Target, a bacterial IS200/IS605 family transposase: MPHRSFSKIYLHITWHTKENRPLIDQKSLKSLQQLVRIRCEIEREVQFITFGGYQNYVHLAVKIPPTLNISKWIGEIKGYTSHELTTRTQTKQFSWQEGYGVVSFSSRDFNMIVNYVENQEEHHQSNNLFDNLEKITE

Starting antibody Fv, numbered sequentially along each chain: VH: EVQLVESGGGLVQPGGSLRLSCAASGFEFKIYYMHWVRQAPGKGLEWVGWIRIYNGKTDYADSVKGRFTISADTSKNTAYLQMNSLRAEDTAVYYCARLRGADSYWGQGTLVTVSS VL: DIQMTQSPSSLSASVGDRVTITCRASQDILGFLAWYQQKPGKAPKLLIYSADFLDSGVPSRFSGSGSGTDFTLTISSLQPEDFATYYCQQYFSTRLTFGQGTKVEIK

A model of the two together, with the target as the first chain:
């Protein structure tokens, strides 16, 4: 019997540059977006929704299947983007901090979350930040 | 199952207008871009434009900009292509499509013929 | 816009032949390249995405290669059902563009 499962899983994911160093500018952010898209779009049931970032960290909004190994997948994204960014741009050694934050969100919050991710520079310039989406605490 | 069904094609005179519909089912409509792609008889594929469903933003190929408008109604899971000031060169099969990476879903197409 | 130039525009081949179609982008598109097959009267069908990943259900005789600006679709052993027109399409930009197509005719 095909089509036995229903799944609607939205994730907001965030991770930081090594030691929160401000390594992300407008040019590298655009490159990171494309590199992250590649990793998302290889996975059959992963839907890239949007990506954003500001200076020392990034946000990713996605829809995922229930079978995705989230921690492994995020590790692969971080490894790929770090390697490709330094190789393609020949910039100074770019490196991510270990760890990530993951929060699920509902369809009701979709527009708010996506707008927040896409307008990161505007939110930081206006000091209009959502604490639960900005921090990874241990 | 993802399904896209176009409708509204037909014969129209130059300068006329026509609205195409793309009924979507089997997926969460608002999280995607919906594209319109057309194919003139015996010719290749030409991208027409997209709409980002959740916020209504659009973009258009230069060949149709100013004449065509893409919209969507999330309550009906339907995207629309409003075509105005139609020309003979707009004659084509029009597809709606959900296109991104491994995702490639196309409707069956609807024929628009612009002729006197 | 990113221009996609496909070569050749048409070809004829026999069953069992190896067929190669090339596609060149006017700028670096990384690996955001898809290959489509289209038969008369039908919508395009995705064969290859991300330059070299086969879509589900696509026979293994199809393969893709390339990155950056130069891409290749290969059919290792042409079959009668492979009579179709093939398109490359970039999706690096949201403003999608297609190659002009390659018609493959089987003798």
């Amino acid at each position: 019997m095909p089509h036995r499962s229903f799944s609607k899983i939205y994730l907001h994911i965030t991770w930081h540059t090594k030691e929160n160093r401000p390594l992300i500018d407008q040019k590298s952010l655009k490159s990171l977006q494309q590199l992250v898209r590649i990793r998302c779009e290889i996975e059959r049931e992963v839907q890239f929704i949007t990506f954003g970032g500001y200076q020392n960290y990034v946000h990713l909004a996605v829809k995922i299947p229930p079978t995705l190994n989230i921690s492994k997948w995020i590790g692969e994204i971080k490894g790929y983007t770090s390697h490709e960014l330094t190789t393609r741009t020949q910039t100074k050694q770019f490196s991510w901090q270990e760890g990530y934050g993951v929060v699920s969100f509902s369809s009701r919050d979709f527009n708010m979350i996506v707008n927040y991710v896409e307008n990161q520079e505007e939110h930081h310039q206006s000091n209009n930040l959502f604490d639960n989406l900005e921090k990874i605490t241990e | 199952e993802v399904q896209l069904v176009e409708s509204g094609g037909g014969l129209v005179q130059p300068g006329g207008s026509l609205r195409l519909s793309c009924a979507a089912s089997g997926f969460e409509f608002k999280i995607y871009y919906m594209h319109w792609v057309r194919q003139a008889p015996g010719k290749g594929l030409e991208w027409v434009g997209w709409i980002r469903i959740y916020n209504g933003k659009t973009d258009y190929a230069d060949s149709v900009k100013g004449r065509f408008t893409i919209s969507a109604d999330t309550s009906k899971n339907t995207a629309y292509l409003q075509m105005n000031s139609l020309r003979a060169e707009d004659t084509a099969v029009y597809y709606c499509a959900r296109l991104r990476g491994a995702d490639s879903y196309w409707g069956q197409g609807t024929l628009v013929t612009v002729s006197s | 816009d990113i221009q996609m130039t496909q070569s050749p525009s048409s070809l004829s081949a026999s069953v069992g032949d190896r067929v190669t179609i090339t596609c060149r982008a006017s700028q670096d598109i990384l690996g955001f390249l898809a290959w489509y097959q289209q038969k008369p009267g039908k919508a395009p069908k995705l064969l290859i995405y991300s330059a070299d990943f086969l879509d589900s259900g696509v026979p293994s005789r199809f393969s893709g290669s390339g990155s950056g600006t130069d891409f290749t679709l290969t059919i290792s052993s042409l079959q009668p059902e492979d009579f179709a027109t093939y398109y490359c399409q970039q999706y690096f930009s949201t403003r999608l563009t297609f190659g002009q197509g390659t018609k493959v005719e089987i003798k």

All structures and outcomes here are computed predictions, not experimental measurements.

## Candidate 1: light-chain 30

According to the prediction, the light-chain L30->F variant binds far worse than the starting design, the first incumbent. This CDR-L1 leucine rests against target Q34, I38 and R88. With phenylalanine, the antibody cannot be placed reliably, perhaps because a rigid ring fits poorly among these helical residues.

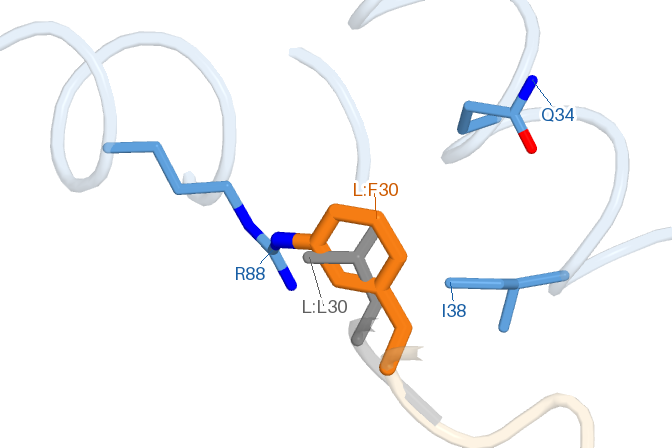
Light-chain L30->F near target Q34, I38 and R88, with the old side chain gray, the new one orange and the target blue. In every panel, a dashed line is a polar contact in that particular model; some don't hold up in repeat predictions, and the text doesn't count them.

## Candidate 2: heavy-chain 28

Heavy-chain E28->Y is predicted to render the binder far less potent than the incumbent. The CDR-H1 glutamate lies against target K8 and hydrogen-bonds to target Y10. Tyrosine leaves the binding mode uncertain, plausibly because it adds bulk and removes a negative charge beside a lysine.

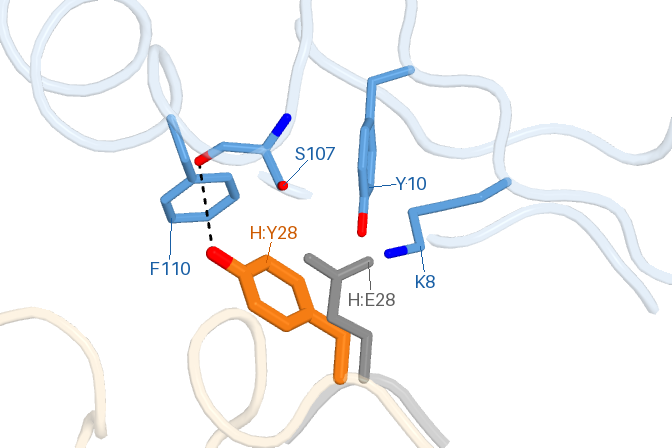
Heavy-chain E28->Y with target K8, Y10, S107 and F110.

## Candidate 3: heavy-chain 52

What heavy-chain R52->K does to predicted binding, relative to the incumbent, is reduce it sharply. The CDR-H2 arginine hydrogen-bonds to the backbone of target I49 and forms a salt bridge with target E118. Lysine keeps the charge but yields no dependable complex, suggesting that arginine's reach and broad hydrogen-bonding group matter here.

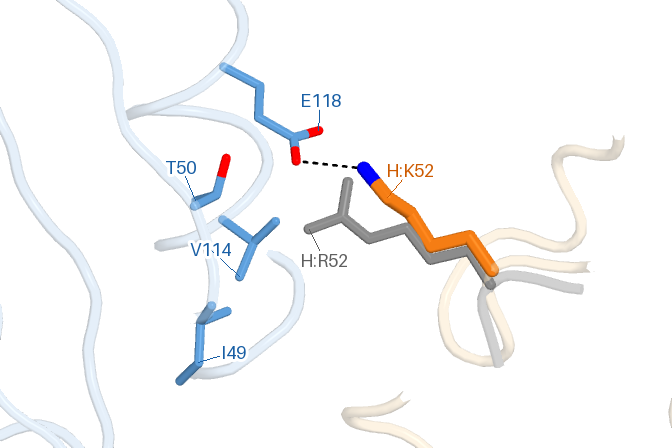
Heavy-chain R52->K with target I49, T50, V114 and E118.

## Candidate 4: heavy-chain 100, light-chain 32 and 55

Once heavy-chain R100->W and light-chain F32->L and D55->E are introduced, the modelled interaction weakens greatly. In the incumbent, heavy-chain R100 pairs with target E41, though close to the like charge of target R37. Light-chain F32 covers target Q34, R37 and I38, and light-chain D55 pairs with target R44. The variant has no reliable placement, and the lost charge, lost ring or longer acid could each be responsible.

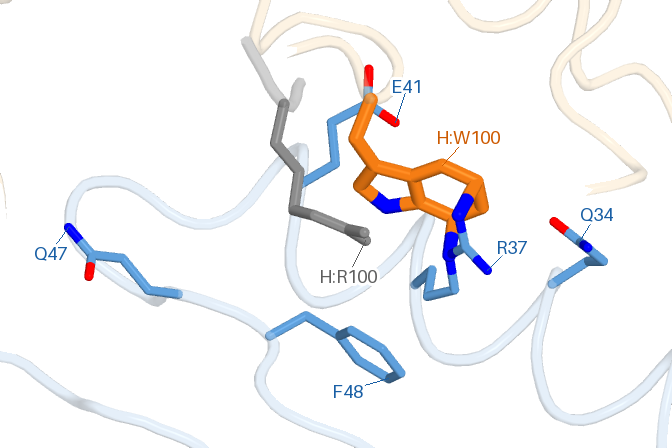
Heavy-chain R100->W with target R37, E41, Q47 and F48.

## Candidate 5: heavy-chain 54, light-chain 30 and 53

The variant with heavy-chain Y54->V and light-chain L30->Y and F53->I is predicted to bind far worse than the incumbent. Heavy-chain Y54 lies along target F110, N111 and V114, and light-chain F53 meets target I42. Both rings give way to smaller, branched side chains, while light-chain 30 gains a ring beside target I38. The docking becomes uncertain, with no single mutation identifiable as the cause.

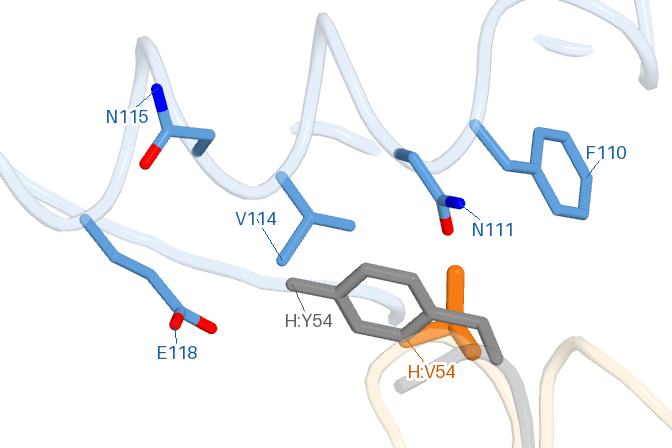
Heavy-chain Y54->V with target F110, N111, V114 and E118.

## Candidate 6: heavy-chain 32, 101 and 102

Heavy-chain Y32->F, G101->N and A102->G together render the binder far less potent in the prediction. Heavy-chain Y32 contacts target Q47. In CDR-H3, G101 and A102 only graze target E41, with A102 also near target R44. No trustworthy complex emerges. Moving a glycine may alter the loop's shape, but the missing tyrosine hydroxyl could also matter.

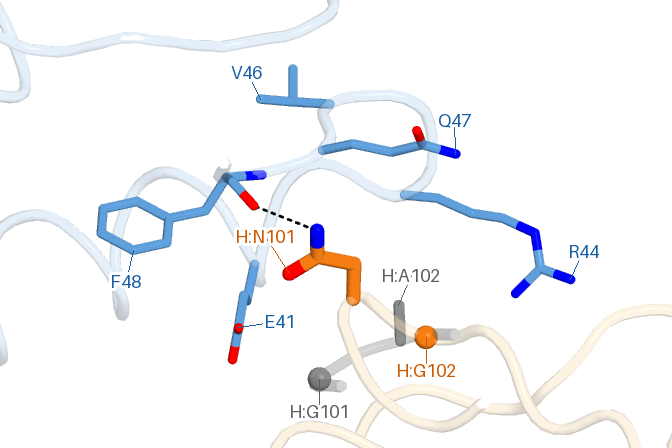
Heavy-chain G101->N and A102->G with target E41, R44 and Q47.

## Candidate 7: heavy-chain 28 and 30, light-chain 30

The combined effect of heavy-chain E28->D and K30->S and light-chain L30->N is to reduce predicted binding greatly. Heavy-chain K30 hydrogen-bonds to the backbone of target S107 and leans on target F110. Serine is much shorter, aspartate has less reach toward target K8 and Y10, and asparagine puts a polar group by target I38. Any of these might explain why the variant finds no settled position.

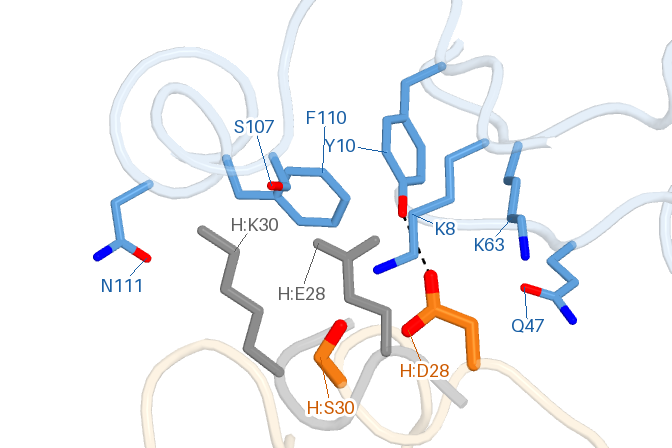
Heavy-chain E28->D and K30->S with target K8, Y10, S107 and F110.

## Candidate 8: heavy-chain 54 and 100, light-chain 32

Once heavy-chain Y54->F and R100->E and light-chain F32->Q are introduced, the computed interaction weakens severely, and its geometry is unclear. Glutamate could repel target E41, the former partner of heavy-chain R100, and glutamine removes the ring over target I38. Heavy-chain 54 loses only its hydroxyl, but that loss cannot be judged separately.

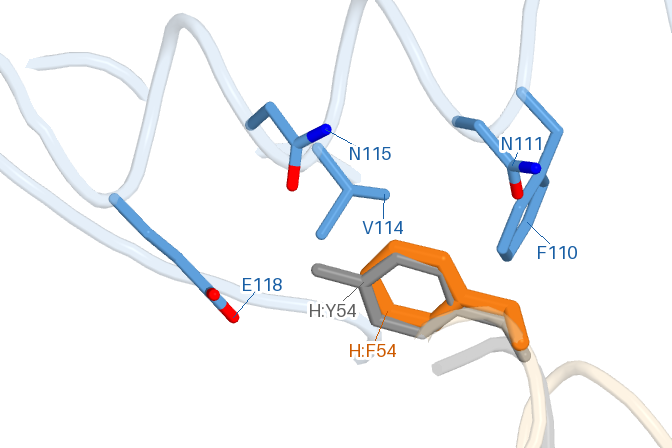
Heavy-chain Y54->F with target F110, N111, V114 and E118.

## Candidate 9: light-chain 49

According to the prediction, light-chain Y49->F binds worse than the incumbent. This framework tyrosine sits against target I42, whereas phenylalanine just brushes target E41 and I42. The hydroxyl may help seat the ring, although it has no identified hydrogen bond to the target.

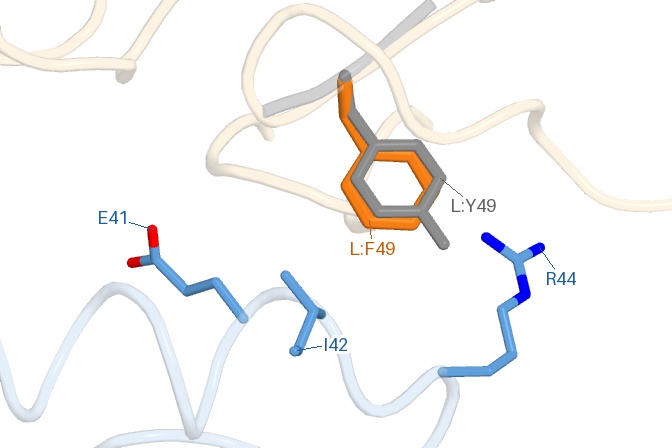
Light-chain Y49->F with target E41, I42 and R44.

## Candidate 10: heavy-chain 31

Heavy-chain I31->F is expected to render the binder far less potent. The CDR-H1 isoleucine nestles against target Y10 and F110. Phenylalanine is also hydrophobic, yet gives no credible arrangement, so the space by these aromatic residues probably suits a more compact side chain.

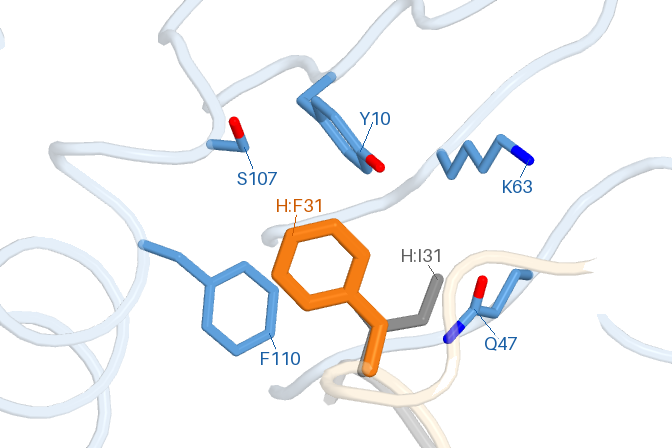
Heavy-chain I31->F with target Y10, Q47 and F110.

## Candidate 11: light-chain 53

What light-chain F53->Y does to predicted binding is improve it, and this candidate becomes the incumbent. Both rings rest on target I42, so the contacts do not explain the gain. Tyrosine may simply keep the packing while offering a more polar tip to water.

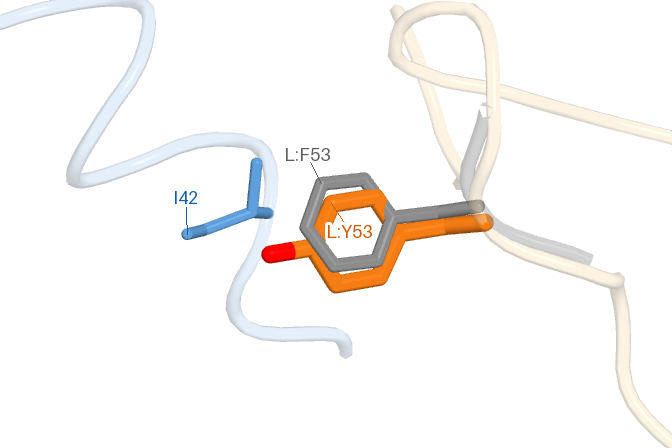
Light-chain F53->Y with target I42.

## Candidate 12: heavy-chain 100, light-chain 30 and 50

Once heavy-chain R100->F and light-chain L30->M and S50->G are introduced, the modelled interaction weakens greatly. In the new incumbent, light-chain L30 only skims target Q34, L35, I38 and R88, and light-chain S50 skims target E41 and I42. Heavy-chain R100 still forms its salt bridge with target E41, which phenylalanine cannot do. That is one possible cause, but the variant is too poorly positioned to tell.

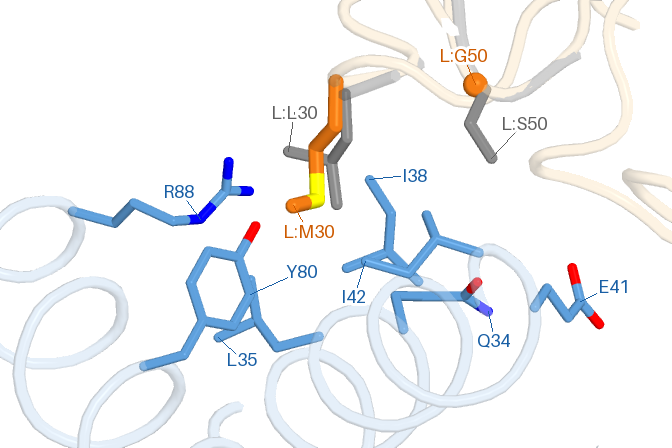
Light-chain L30->M and S50->G, laid onto the earlier design's pose, with target Q34, I38, E41 and I42.

## Candidate 13: light-chain 49

The light-chain Y49->G variant is predicted to bind far worse than the incumbent. Glycine removes the whole side chain that meets target I42, and no convincing complex remains. Alongside the milder loss with phenylalanine, this suggests that both ring and hydroxyl contribute, possibly also by supporting nearby antibody loops.

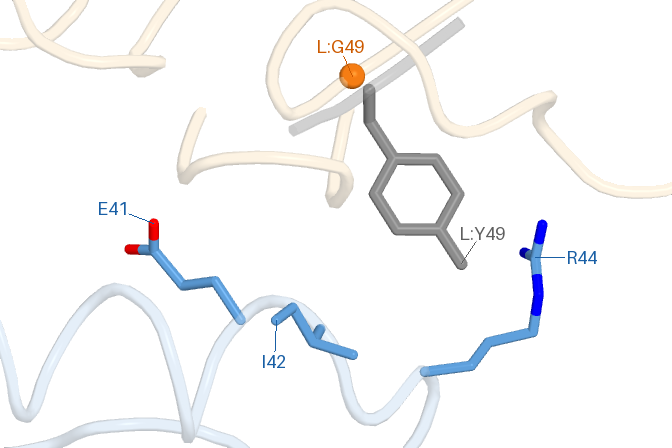
Light-chain Y49->G with target E41, I42 and R44.

## Candidate 14: heavy-chain 54 and 100, light-chain 50

Heavy-chain Y54->S and R100->N with light-chain S50->Y render the binder far less potent by computation. The mutations remove the ring over target F110 and V114, remove the charge facing target E41, and add bulk where serine lightly meets target E41 and I42. The binding mode is unresolved, and the effects cannot be separated.

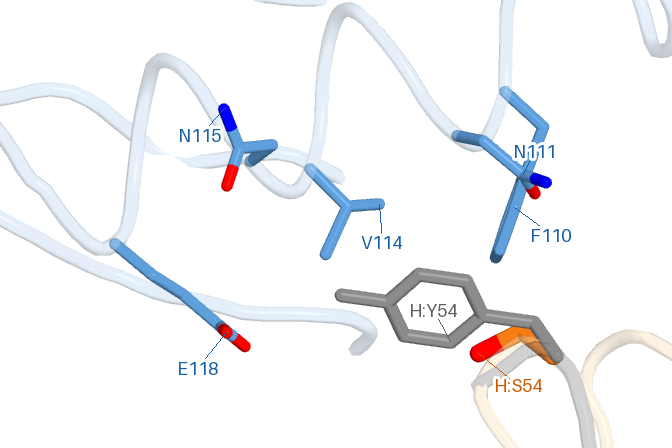
Heavy-chain Y54->S, laid onto the earlier design's pose, with target F110, N111 and V114.

## Candidate 15: heavy-chain 54

What heavy-chain Y54->R does to predicted binding is reduce it drastically. Arginine might in principle pair with nearby target E118, but the variant has no well-defined placement. The helix face at target F110, N111 and V114 appears to prefer tyrosine's flat ring to a flexible, charged chain.

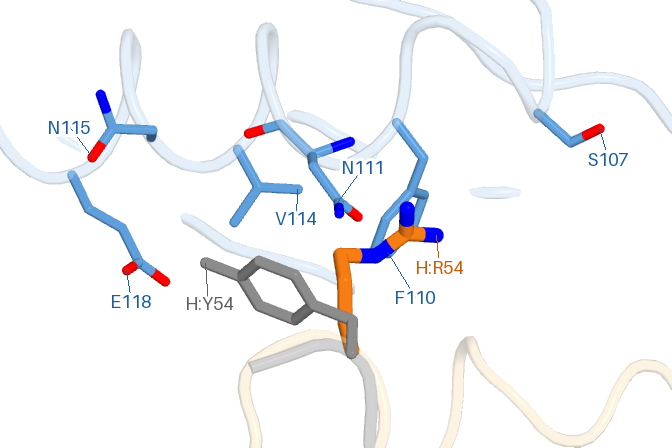
Heavy-chain Y54->R, laid onto the earlier design's pose, with target F110, V114 and E118.

## Candidate 16: light-chain 92

Once light-chain F92->Y is introduced, the predicted interaction strengthens, and this candidate becomes the incumbent. Like phenylalanine, the CDR-L3 tyrosine lies against target Q34 and hydrogen-bonds through its backbone to target R37. It adds a hydrogen bond to target Q34, also through its backbone, so the hydroxyl may help indirectly by adjusting how the loop sits.

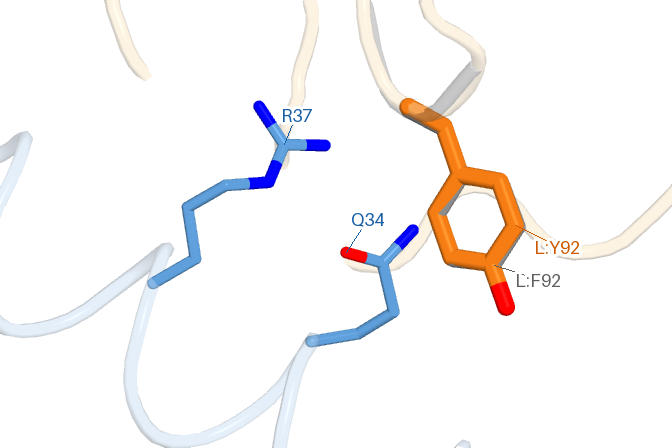
Light-chain F92->Y with target Q34 and R37.

## Candidate 17: heavy-chain 30 and 33, light-chain 91

According to the prediction, the variant with heavy-chain K30->F and Y33->D and light-chain Y91->K binds better than the incumbent, and all three mutations are kept. Heavy-chain F30 gives up lysine's hydrogen bond to target S107 but stays against target F110, a natural partner for a ring. Heavy-chain 33 has no steady target contact before or after, and light-chain 91 retains its backbone hydrogen bond to target R37.

Contacts also shift elsewhere on the heavy chain. E28 gains a salt bridge with target K63, and R52 releases target I49 and E118. In its place, R100 hydrogen-bonds to the backbone of target I49, and Y54 hydrogen-bonds to target E118 while leaving target N111. The gain may come from this rearrangement, and no single mutation can be credited.

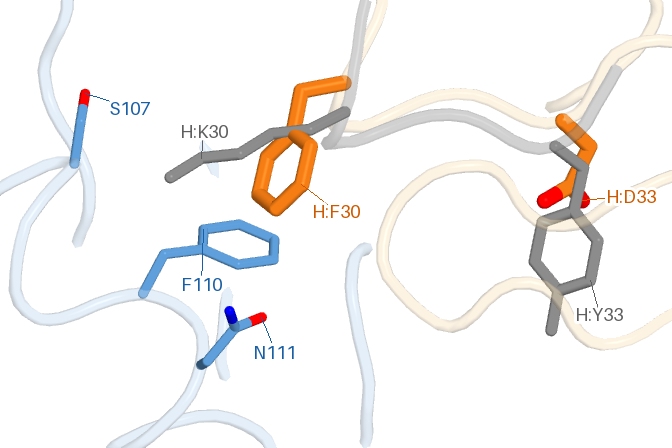
Heavy-chain K30->F and Y33->D with target S107, F110 and N111.

## The resulting design

Candidate 17 is the best overall, with a confidently modelled interface and far better predicted binding than the start. It carries heavy-chain K30->F and Y33->D and light-chain F53->Y, Y91->K and F92->Y.

Its sequence: VH: EVQLVESGGGLVQPGGSLRLSCAASGFEFFIYDMHWVRQAPGKGLEWVGWIRIYNGKTDYADSVKGRFTISADTSKNTAYLQMNSLRAEDTAVYYCARLRGADSYWGQGTLVTVSS VL: DIQMTQSPSSLSASVGDRVTITCRASQDILGFLAWYQQKPGKAPKLLIYSADYLDSGVPSRFSGSGSGTDFTLTISSLQPEDFATYYCQQKYSTRLTFGQGTKVEIK

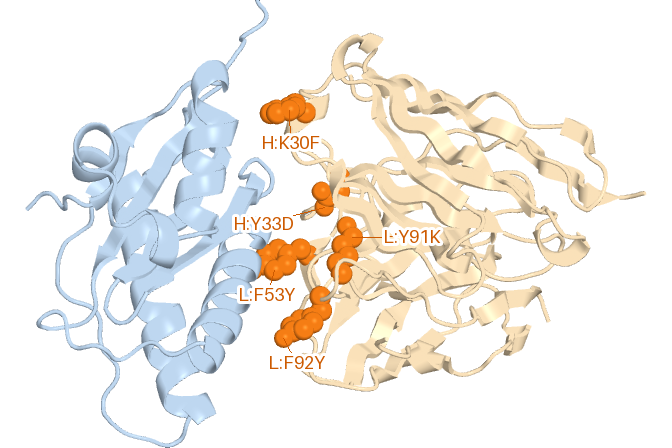
The whole final complex, with the target pale blue, the binder pale orange and the side chains that differ from the start as orange spheres.

## What this target wants

Along the target helix from Q34 to I42, the predictions favor light-chain aromatics: F32 across the helix face, Y53 on target I42 and Y92 on target Q34. Tyrosine beats phenylalanine at light-chain 53 and 92, and also at 49, which ends up against target R44. Light-chain 30 does better with leucine than phenylalanine. Light-chain 91 and 92 hold target R37 through their backbones, so loop shape probably matters there.

Around target F110, the predictions favor a hydrophobic heavy-chain cluster: compact I31, F30 as part of its combination, and Y54, which also hydrogen-bonds to target E118. Heavy-chain Y32 and R100 engage the target strand from Q47 to I49, the arginine through hydrogen bonds to its backbone.

Acidic residues meet the target's positive charges in the final model. Heavy-chain E28 pairs with target K8 and K63, heavy-chain D103 and light-chain D55 with target R44, and light-chain D28 with target R88.

The predictions argue against phenylalanine at heavy-chain 31, tyrosine at heavy-chain 28, arginine at heavy-chain 54 and glycine at light-chain 49. Lysine at heavy-chain 52 is also disfavored, though it is tried only while that arginine still contacts the target. Every replacement of heavy-chain R100 or light-chain F32 fares poorly, always alongside other mutations, so keeping them is the cautious choice.